Variants of a minibinder against an ACT domain-containing protein

The target is an ACT domain-containing protein from Alphaproteobacteria.

Target sequence: MAMPTLSAPSAESRPYDADTTACFSVQANADPGVMSRVLELFAKRGLVPTSWHSRVGGIRGDELIIDLQMHGMVPSEAEFVAACLRQIPDVDSVLTSERFRAAAE

Starting binder sequence: NKPKEEYAILAEKVRKQIFGIMEEAFAEVQKLFDEAKAKGGTYKSFLEALAKLPKAGRKARKRIEKLEAQLN

Predicted complex (target, then binder):
Amino acid sequence: MAMPTLSAPSAESRPYDADTTACFSVQANADPGVMSRVLELFAKRGLVPTSWHSRVGGIRGDELIIDLQMHGMVPSEAEFVAACLRQIPDVDSVLTSERFRAAAE
Amino acid sequence: NKPKEEYAILAEKVRKQIFGIMEEAFAEVQKLFDEAKAKGGTYKSFLEALAKLPKAGRKARKRIEKLEAQLN
Repeated sequence: MAMPTLSAPSAESRPYDADTTACFSVQANADPGVMSRVLELFAKRGLVPTSWHSRVGGIRGDELIIDLQMHGMVPSEAEFVAACLRQIPDVDSVLTSERFRAAAE
Repeated sequence: NKPKEEYAILAEKVRKQIFGIMEEAFAEVQKLFDEAKAKGGTYKSFLEALAKLPKAGRKARKRIEKLEAQLN
């Protein structure tokens, strides 16, 4: 099912691909404030994560792993968001991947 | 100044308590996000949940700092 806008979307402003989900895995220091900094970055861009899950990880239990998904986000925008996330002080790494909806059969 | 053996036992207990506090803080974030999704997952509901995170983070940090002080 495609979800286009009622008018033609501006190619410059709002790329969207209903068949794609951008997945982010954020590895950060387990600091209580890092979660709000990550979510504020999405909020500042008008983005609402489709899903969110966090857990404590790492060899010594001192890392925070945040898994986020953005339904409809195209890879180029995901790469831009990931670059912004990597600039957050307590963030050690950000991995992105794409999940595609199974082709209509 | 604590005997070496007692300090190692204390340090391990403090680490476990800090781990628990972090897990509780992250569970609170998950709960706030789940509540936002239950309200329709709108931008407004997301912002409302986000506004609550700084307070939760400050609470957790104070608890952690108190526990770390036991190692000094």

All structures and outcomes described here come from computational prediction, and none is measured.

1. What does A69→K, near the end of the binder's second helix, do to the design? Result: The variant ranks about level with the parent, meaning the best design so far, and is set aside. Neither alanine nor lysine keeps a steady contact with the target from this position.

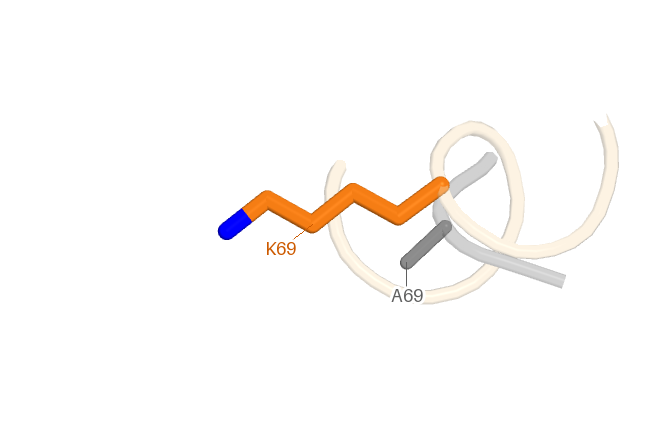
A69→K, with the old binder laid onto the new pose, the old side chain gray and the new one orange; target residues, blue in close-ups, are too distant to appear. In every panel, a dashed line is a polar contact in that particular model; the text follows the consensus of the predictions, so the two can differ.

2. How does F33→D, in the first helix, affect the complex? Result: It is predicted to destabilize the complex greatly. The parent's ring rests against target P49, S51 and W52, whereas the aspartate variant cannot be placed reliably on the target. A short, charged side chain probably leaves that surface uncovered and is costly to bury.

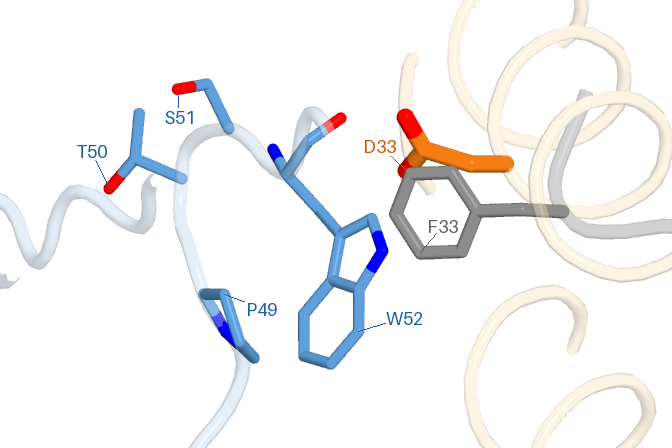
F33→D beside target P49, T50, S51 and W52.

3. What follows from F19→E, earlier in the same helix? Result: Predicted binding is essentially unchanged, and the parent stays. Phenylalanine lies against target V56 and G61, while glutamate keeps only the V56 contact. The site may be exposed enough for the carboxylate to remain in water.

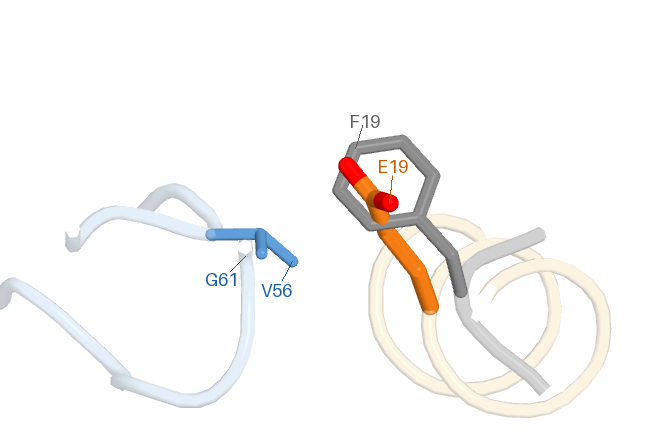
F19→E with target V56 and G61.

4. Where does M22→N, in the first helix, rank? Result: It ranks far lower than the parent. Methionine lies along the target loop of A30, D31 and P32, and with asparagine no dependable binding arrangement emerges. The shorter, polar amide probably cannot replace the flexible, nonpolar chain that covers this loop.

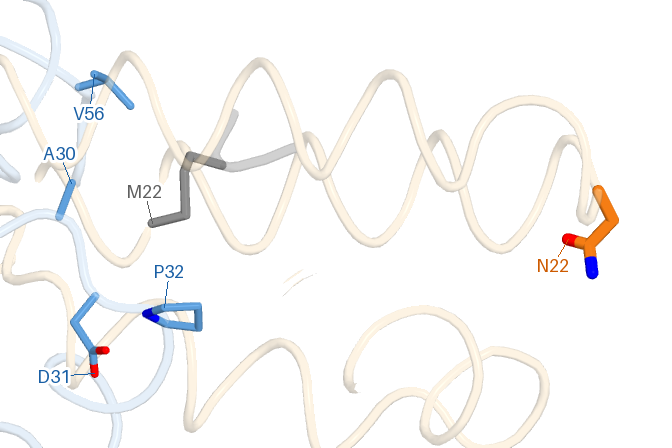
M22→N, laid onto the parent's pose, near target A30, D31, P32 and V56.

5. What is the effect of L47→G in the second helix? Result: The variant is predicted to bind worse. Leucine only grazes target A43, yet with glycine the binder's placement becomes uncertain. So slight a contact hardly explains the loss; glycine may instead loosen the helix that presents binder F46 and L50 to the target.

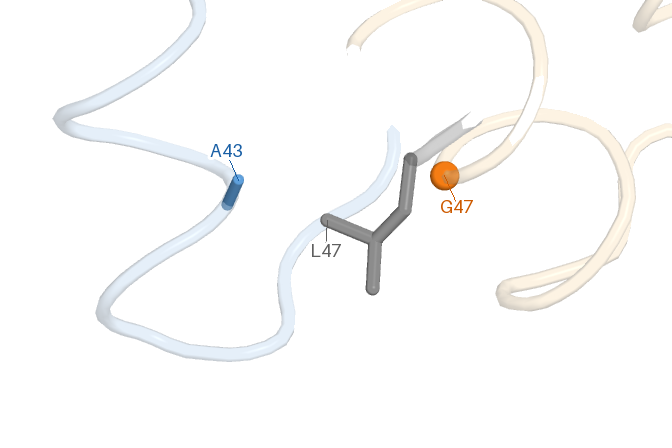
L47→G next to target A43.

6. How does the binder fare with M22→K? Result: It scores far below the parent. Methionine's fit against target A30, D31 and P32 gives way to a complex with no well-defined arrangement. Lysine has comparable reach and could in principle pair with target D31, so this result and the asparagine variant together suggest a need for nonpolar character.

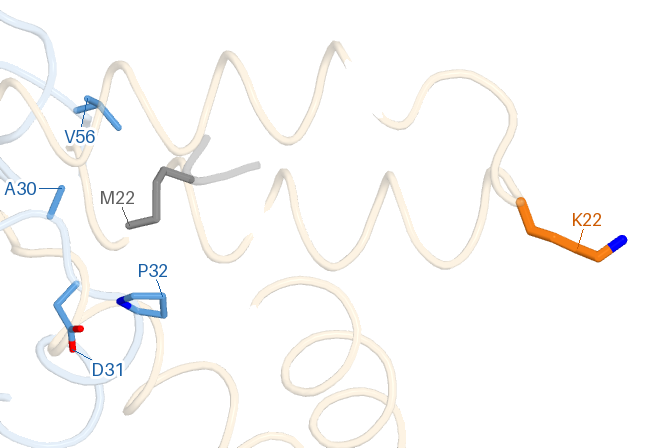
M22→K, superimposed on the parent's pose, with target A30, D31, P32 and V56.

7. What happens with F33→E in the first helix? Result: The change is predicted to diminish binding sharply. Phenylalanine covers target P49, S51 and W52, but the glutamate variant has no convincing position on the target. Both acidic replacements behave alike despite their different lengths, which points to the lost ring, the added charge or both.

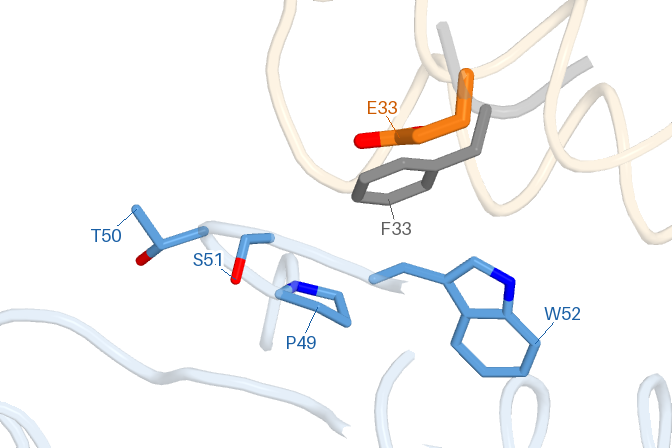
F33→E, laid onto the parent's pose, beside target P49, T50, S51 and W52.

8. How does P54→K, within the second helix, compare with the parent? Result: It ranks higher and becomes the new parent. Proline has no steady target contact, whereas lysine lies against target E40 and forms a salt bridge with it. Elsewhere, binder I64 gains contact with target P32. The benefit may come from reaching E40, from restoring the helical backbone hydrogen bond that proline cannot donate, or from both.

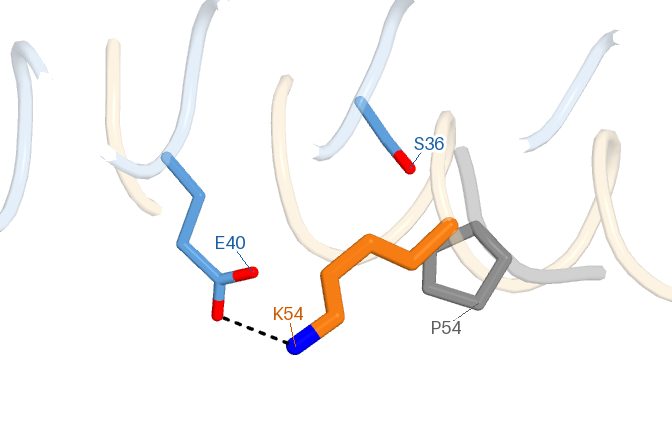
P54→K with target S36 and E40.

9. What comes of G41→V, in the loop between the binder's helices? Result: The variant scores about the same as the parent and is not kept. Valine settles against target V48, which glycine only brushes, and binder R61 gains contact with target P32. However, binder F26 loses target R55 and binder V29 loses target M35, so the gains and losses may cancel.

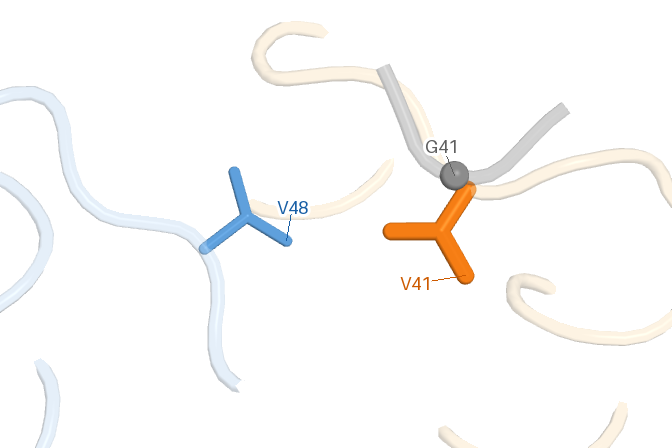
G41→V next to target V48.

10. Does A60→Q, in the second helix, alter predicted binding? Result: It makes no appreciable difference, and alanine stays. Both side chains touch target P32. The longer glutamine finds no additional partner, so its amide appears to add little here.

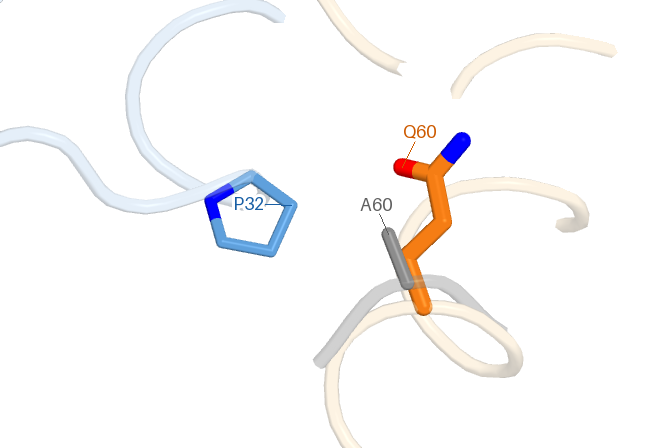
A60→Q beside target P32.

11. Where does K37→R, late in the first helix, place the design? Result: It ranks alongside the parent. Lysine donates a hydrogen bond to the backbone of target T50, while arginine merely skims that residue. The bond seems dispensable, at least when the positive charge remains.

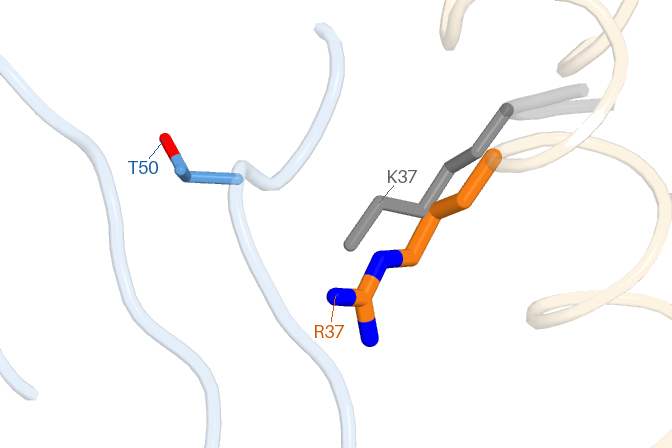
K37→R with target T50.

12. And what does K37→L do at the same position? Result: The predicted stability of the complex hardly moves, so lysine is retained. Leucine gives up the hydrogen bond and only lightly touches target P49, T50 and S51. Binder Q30 gains a hydrogen bond to the backbone of target S54, while binder F26 loses target R55. Some compensation is possible, but position 37 does not appear to need a charge.

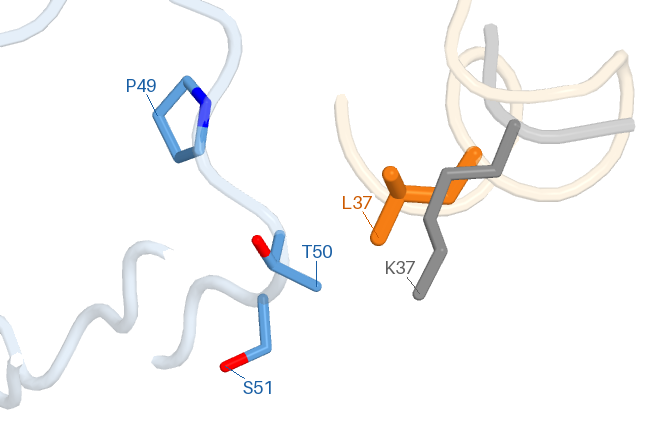
K37→L near target P49, T50 and S51.

13. What is the outcome of F26→V in the first helix? Result: The change is predicted to boost binding greatly, and this variant, which also carries K54, becomes the parent. Phenylalanine contacts target M35, R55, V56 and L64. Valine keeps M35 and R55, gives up V56 and L64, and adds target S54. Binder Q30 also gains packing against target W52, as does binder L53 against target L39. A plausible reading is that the ring is too bulky for this site, and a compact nonpolar side chain lets both helices seat better.

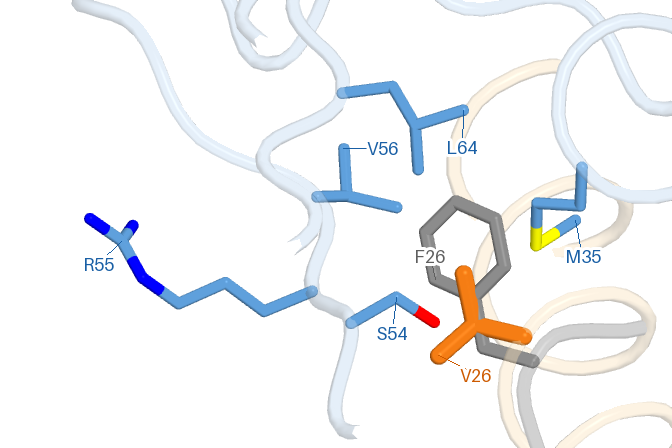
F26→V among target M35, S54, R55, V56 and L64.

14. How does K2→S, in the loop at the binder's N-terminus, score? Result: It is about even with the parent, which stays in place. Neither residue makes a lasting contact with the target, consistent with a position outside the interface.

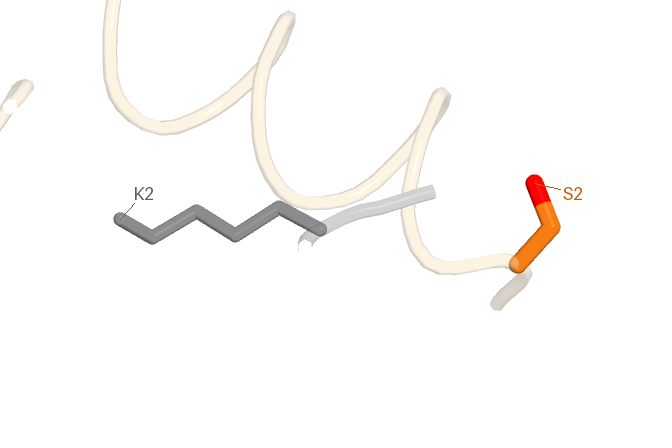
K2→S, with the old binder laid onto the new pose and no target residue near enough to draw.

15. What does Y43→F, early in the second helix, do to the complex? Result: The variant is predicted to bind about as well as the parent and is not carried forward. Removing the hydroxyl removes a hydrogen bond to the backbone of target A43, but the ring still rests on target A43, G46 and V48. Binder R15 also gains packing against target R60. The hydroxyl therefore seems optional.

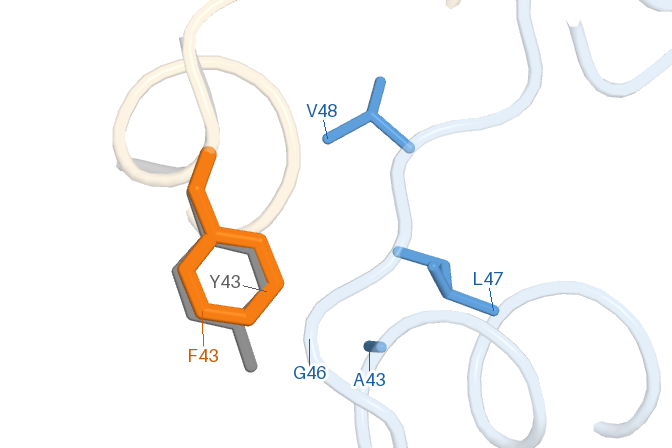
Binder Y43→F with target A43, G46, L47 and V48.

16. How does A25→M, in the first helix, rank? Result: There is no clear movement either way, and alanine remains. Like alanine, methionine makes only glancing contact with target P32 and M35, so its length apparently buys little. Elsewhere, binder R15 loses its hydrogen bond to the backbone of target R60, and binder L53 loses target L39, without evident cost.

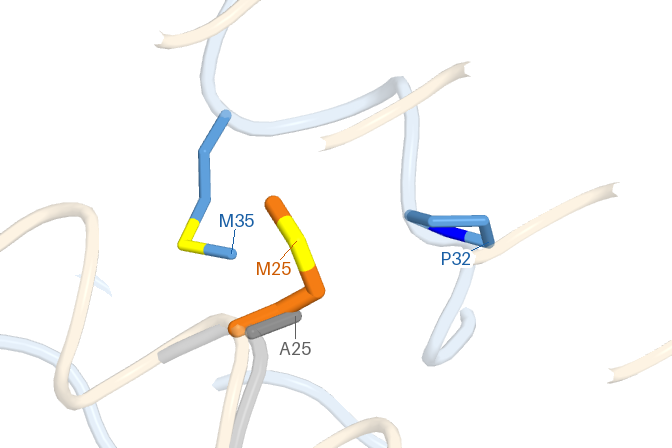
A25→M near target P32 and M35.

17. What follows from Y43→L in the binder's second helix? Result: The variant scores on a par with the parent, so tyrosine stays. Leucine keeps contact with target G46 and V48 but loses both the packing and the hydrogen bond at target A43. Binder K37 gains a hydrogen bond to the backbone of target P49, while binder L53 loses target S36 and L39. Together with the phenylalanine variant, this suggests that a sizeable hydrophobic side chain suffices, aromatic or not.

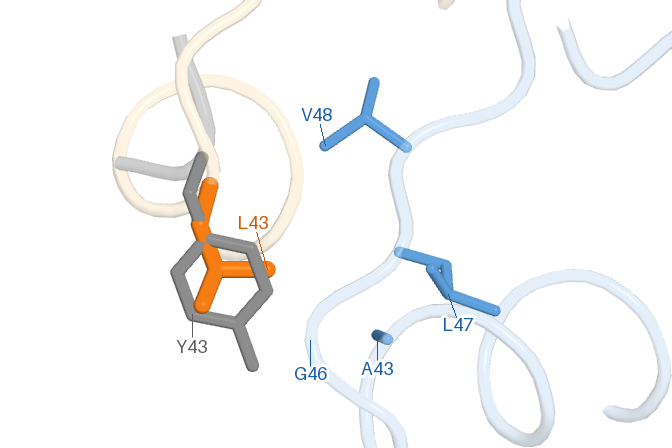
Binder Y43→L beside target A43, G46, L47 and V48.

18. What is the effect of V29→N in the first helix? Result: Predicted binding holds roughly steady, and valine is kept. Asparagine preserves valine's contacts with target M35 and W52 and adds a hydrogen bond to W52, while binder L53 loses target S36 and L39. The new bond may simply offset those losses and the cost of taking an amide out of water.

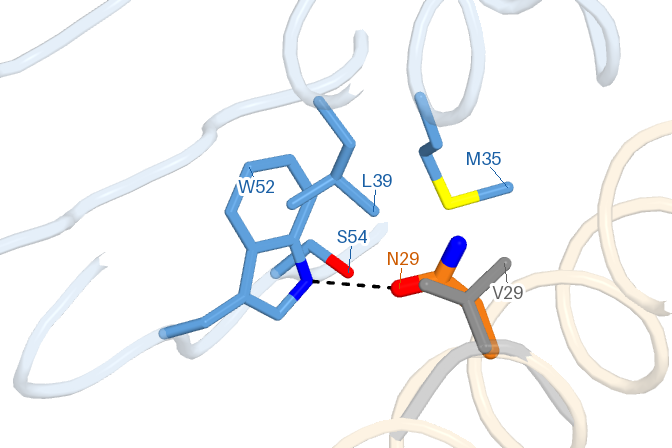
V29→N with target M35, L39, W52 and S54.

19. How does K54→Q, in the second helix, compare with the parent? Result: The two rank about equally, and lysine stays. Glutamine replaces the salt bridge to target E40 with a hydrogen bond and packing against the same residue. The earlier gain at this position thus seems not to require a positive charge. Both residues reach E40 and both suit a helix better than proline, so those explanations remain unseparated.

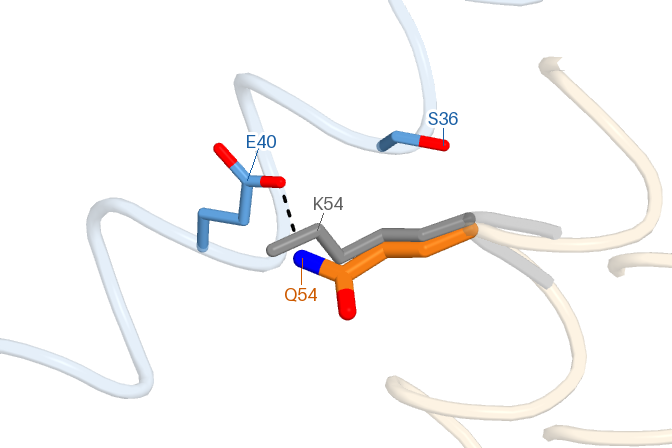
K54→Q with target S36 and E40.

The best design overall is the variant from step 13, which carries P54→K and F26→V. It ranks far higher than the starting binder, and its interface is predicted with confidence.

Final binder sequence: NKPKEEYAILAEKVRKQIFGIMEEAVAEVQKLFDEAKAKGGTYKSFLEALAKLKKAGRKARKRIEKLEAQLN

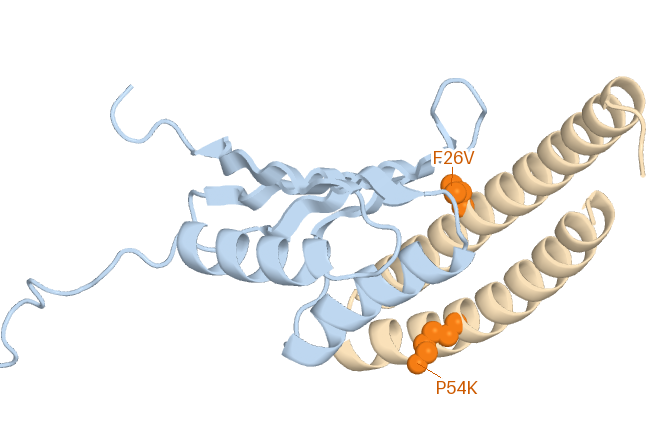
The whole final complex, with the target pale blue, the binder pale orange and the changed side chains, V26 and K54, as orange spheres.

Against this target, the predictions favor two intact helices presenting a largely nonpolar face. On the binder's first helix, they favor methionine at 22 against the target loop from A30 to P32, and phenylalanine at 33 over target P49, S51 and W52. Between them, position 26 does much better with compact valine than with phenylalanine beside target M35, S54 and R55. On the second helix, position 54 suits a helix-compatible polar residue that reaches target E40, such as lysine or glutamine, and position 43 accepts tyrosine, phenylalanine or leucine. Binder F46, L50 and L53 cover the target helix around L39, binder Q30 bonds to the backbone of target W52, and binder R61 pairs with target D31, though no variant tests these positions directly.

The predictions argue against asparagine or lysine at binder position 22, acidic residues at 33, a bulky ring at 26, and the helix breakers glycine at 47 and proline at 54. Binder positions 2, 19, 25, 29, 37, 41, 60 and 69 tolerate the changes tried. Overall, modelled binding appears to depend more on well-fitted nonpolar side chains and sound helices than on any single hydrogen bond or salt bridge tested.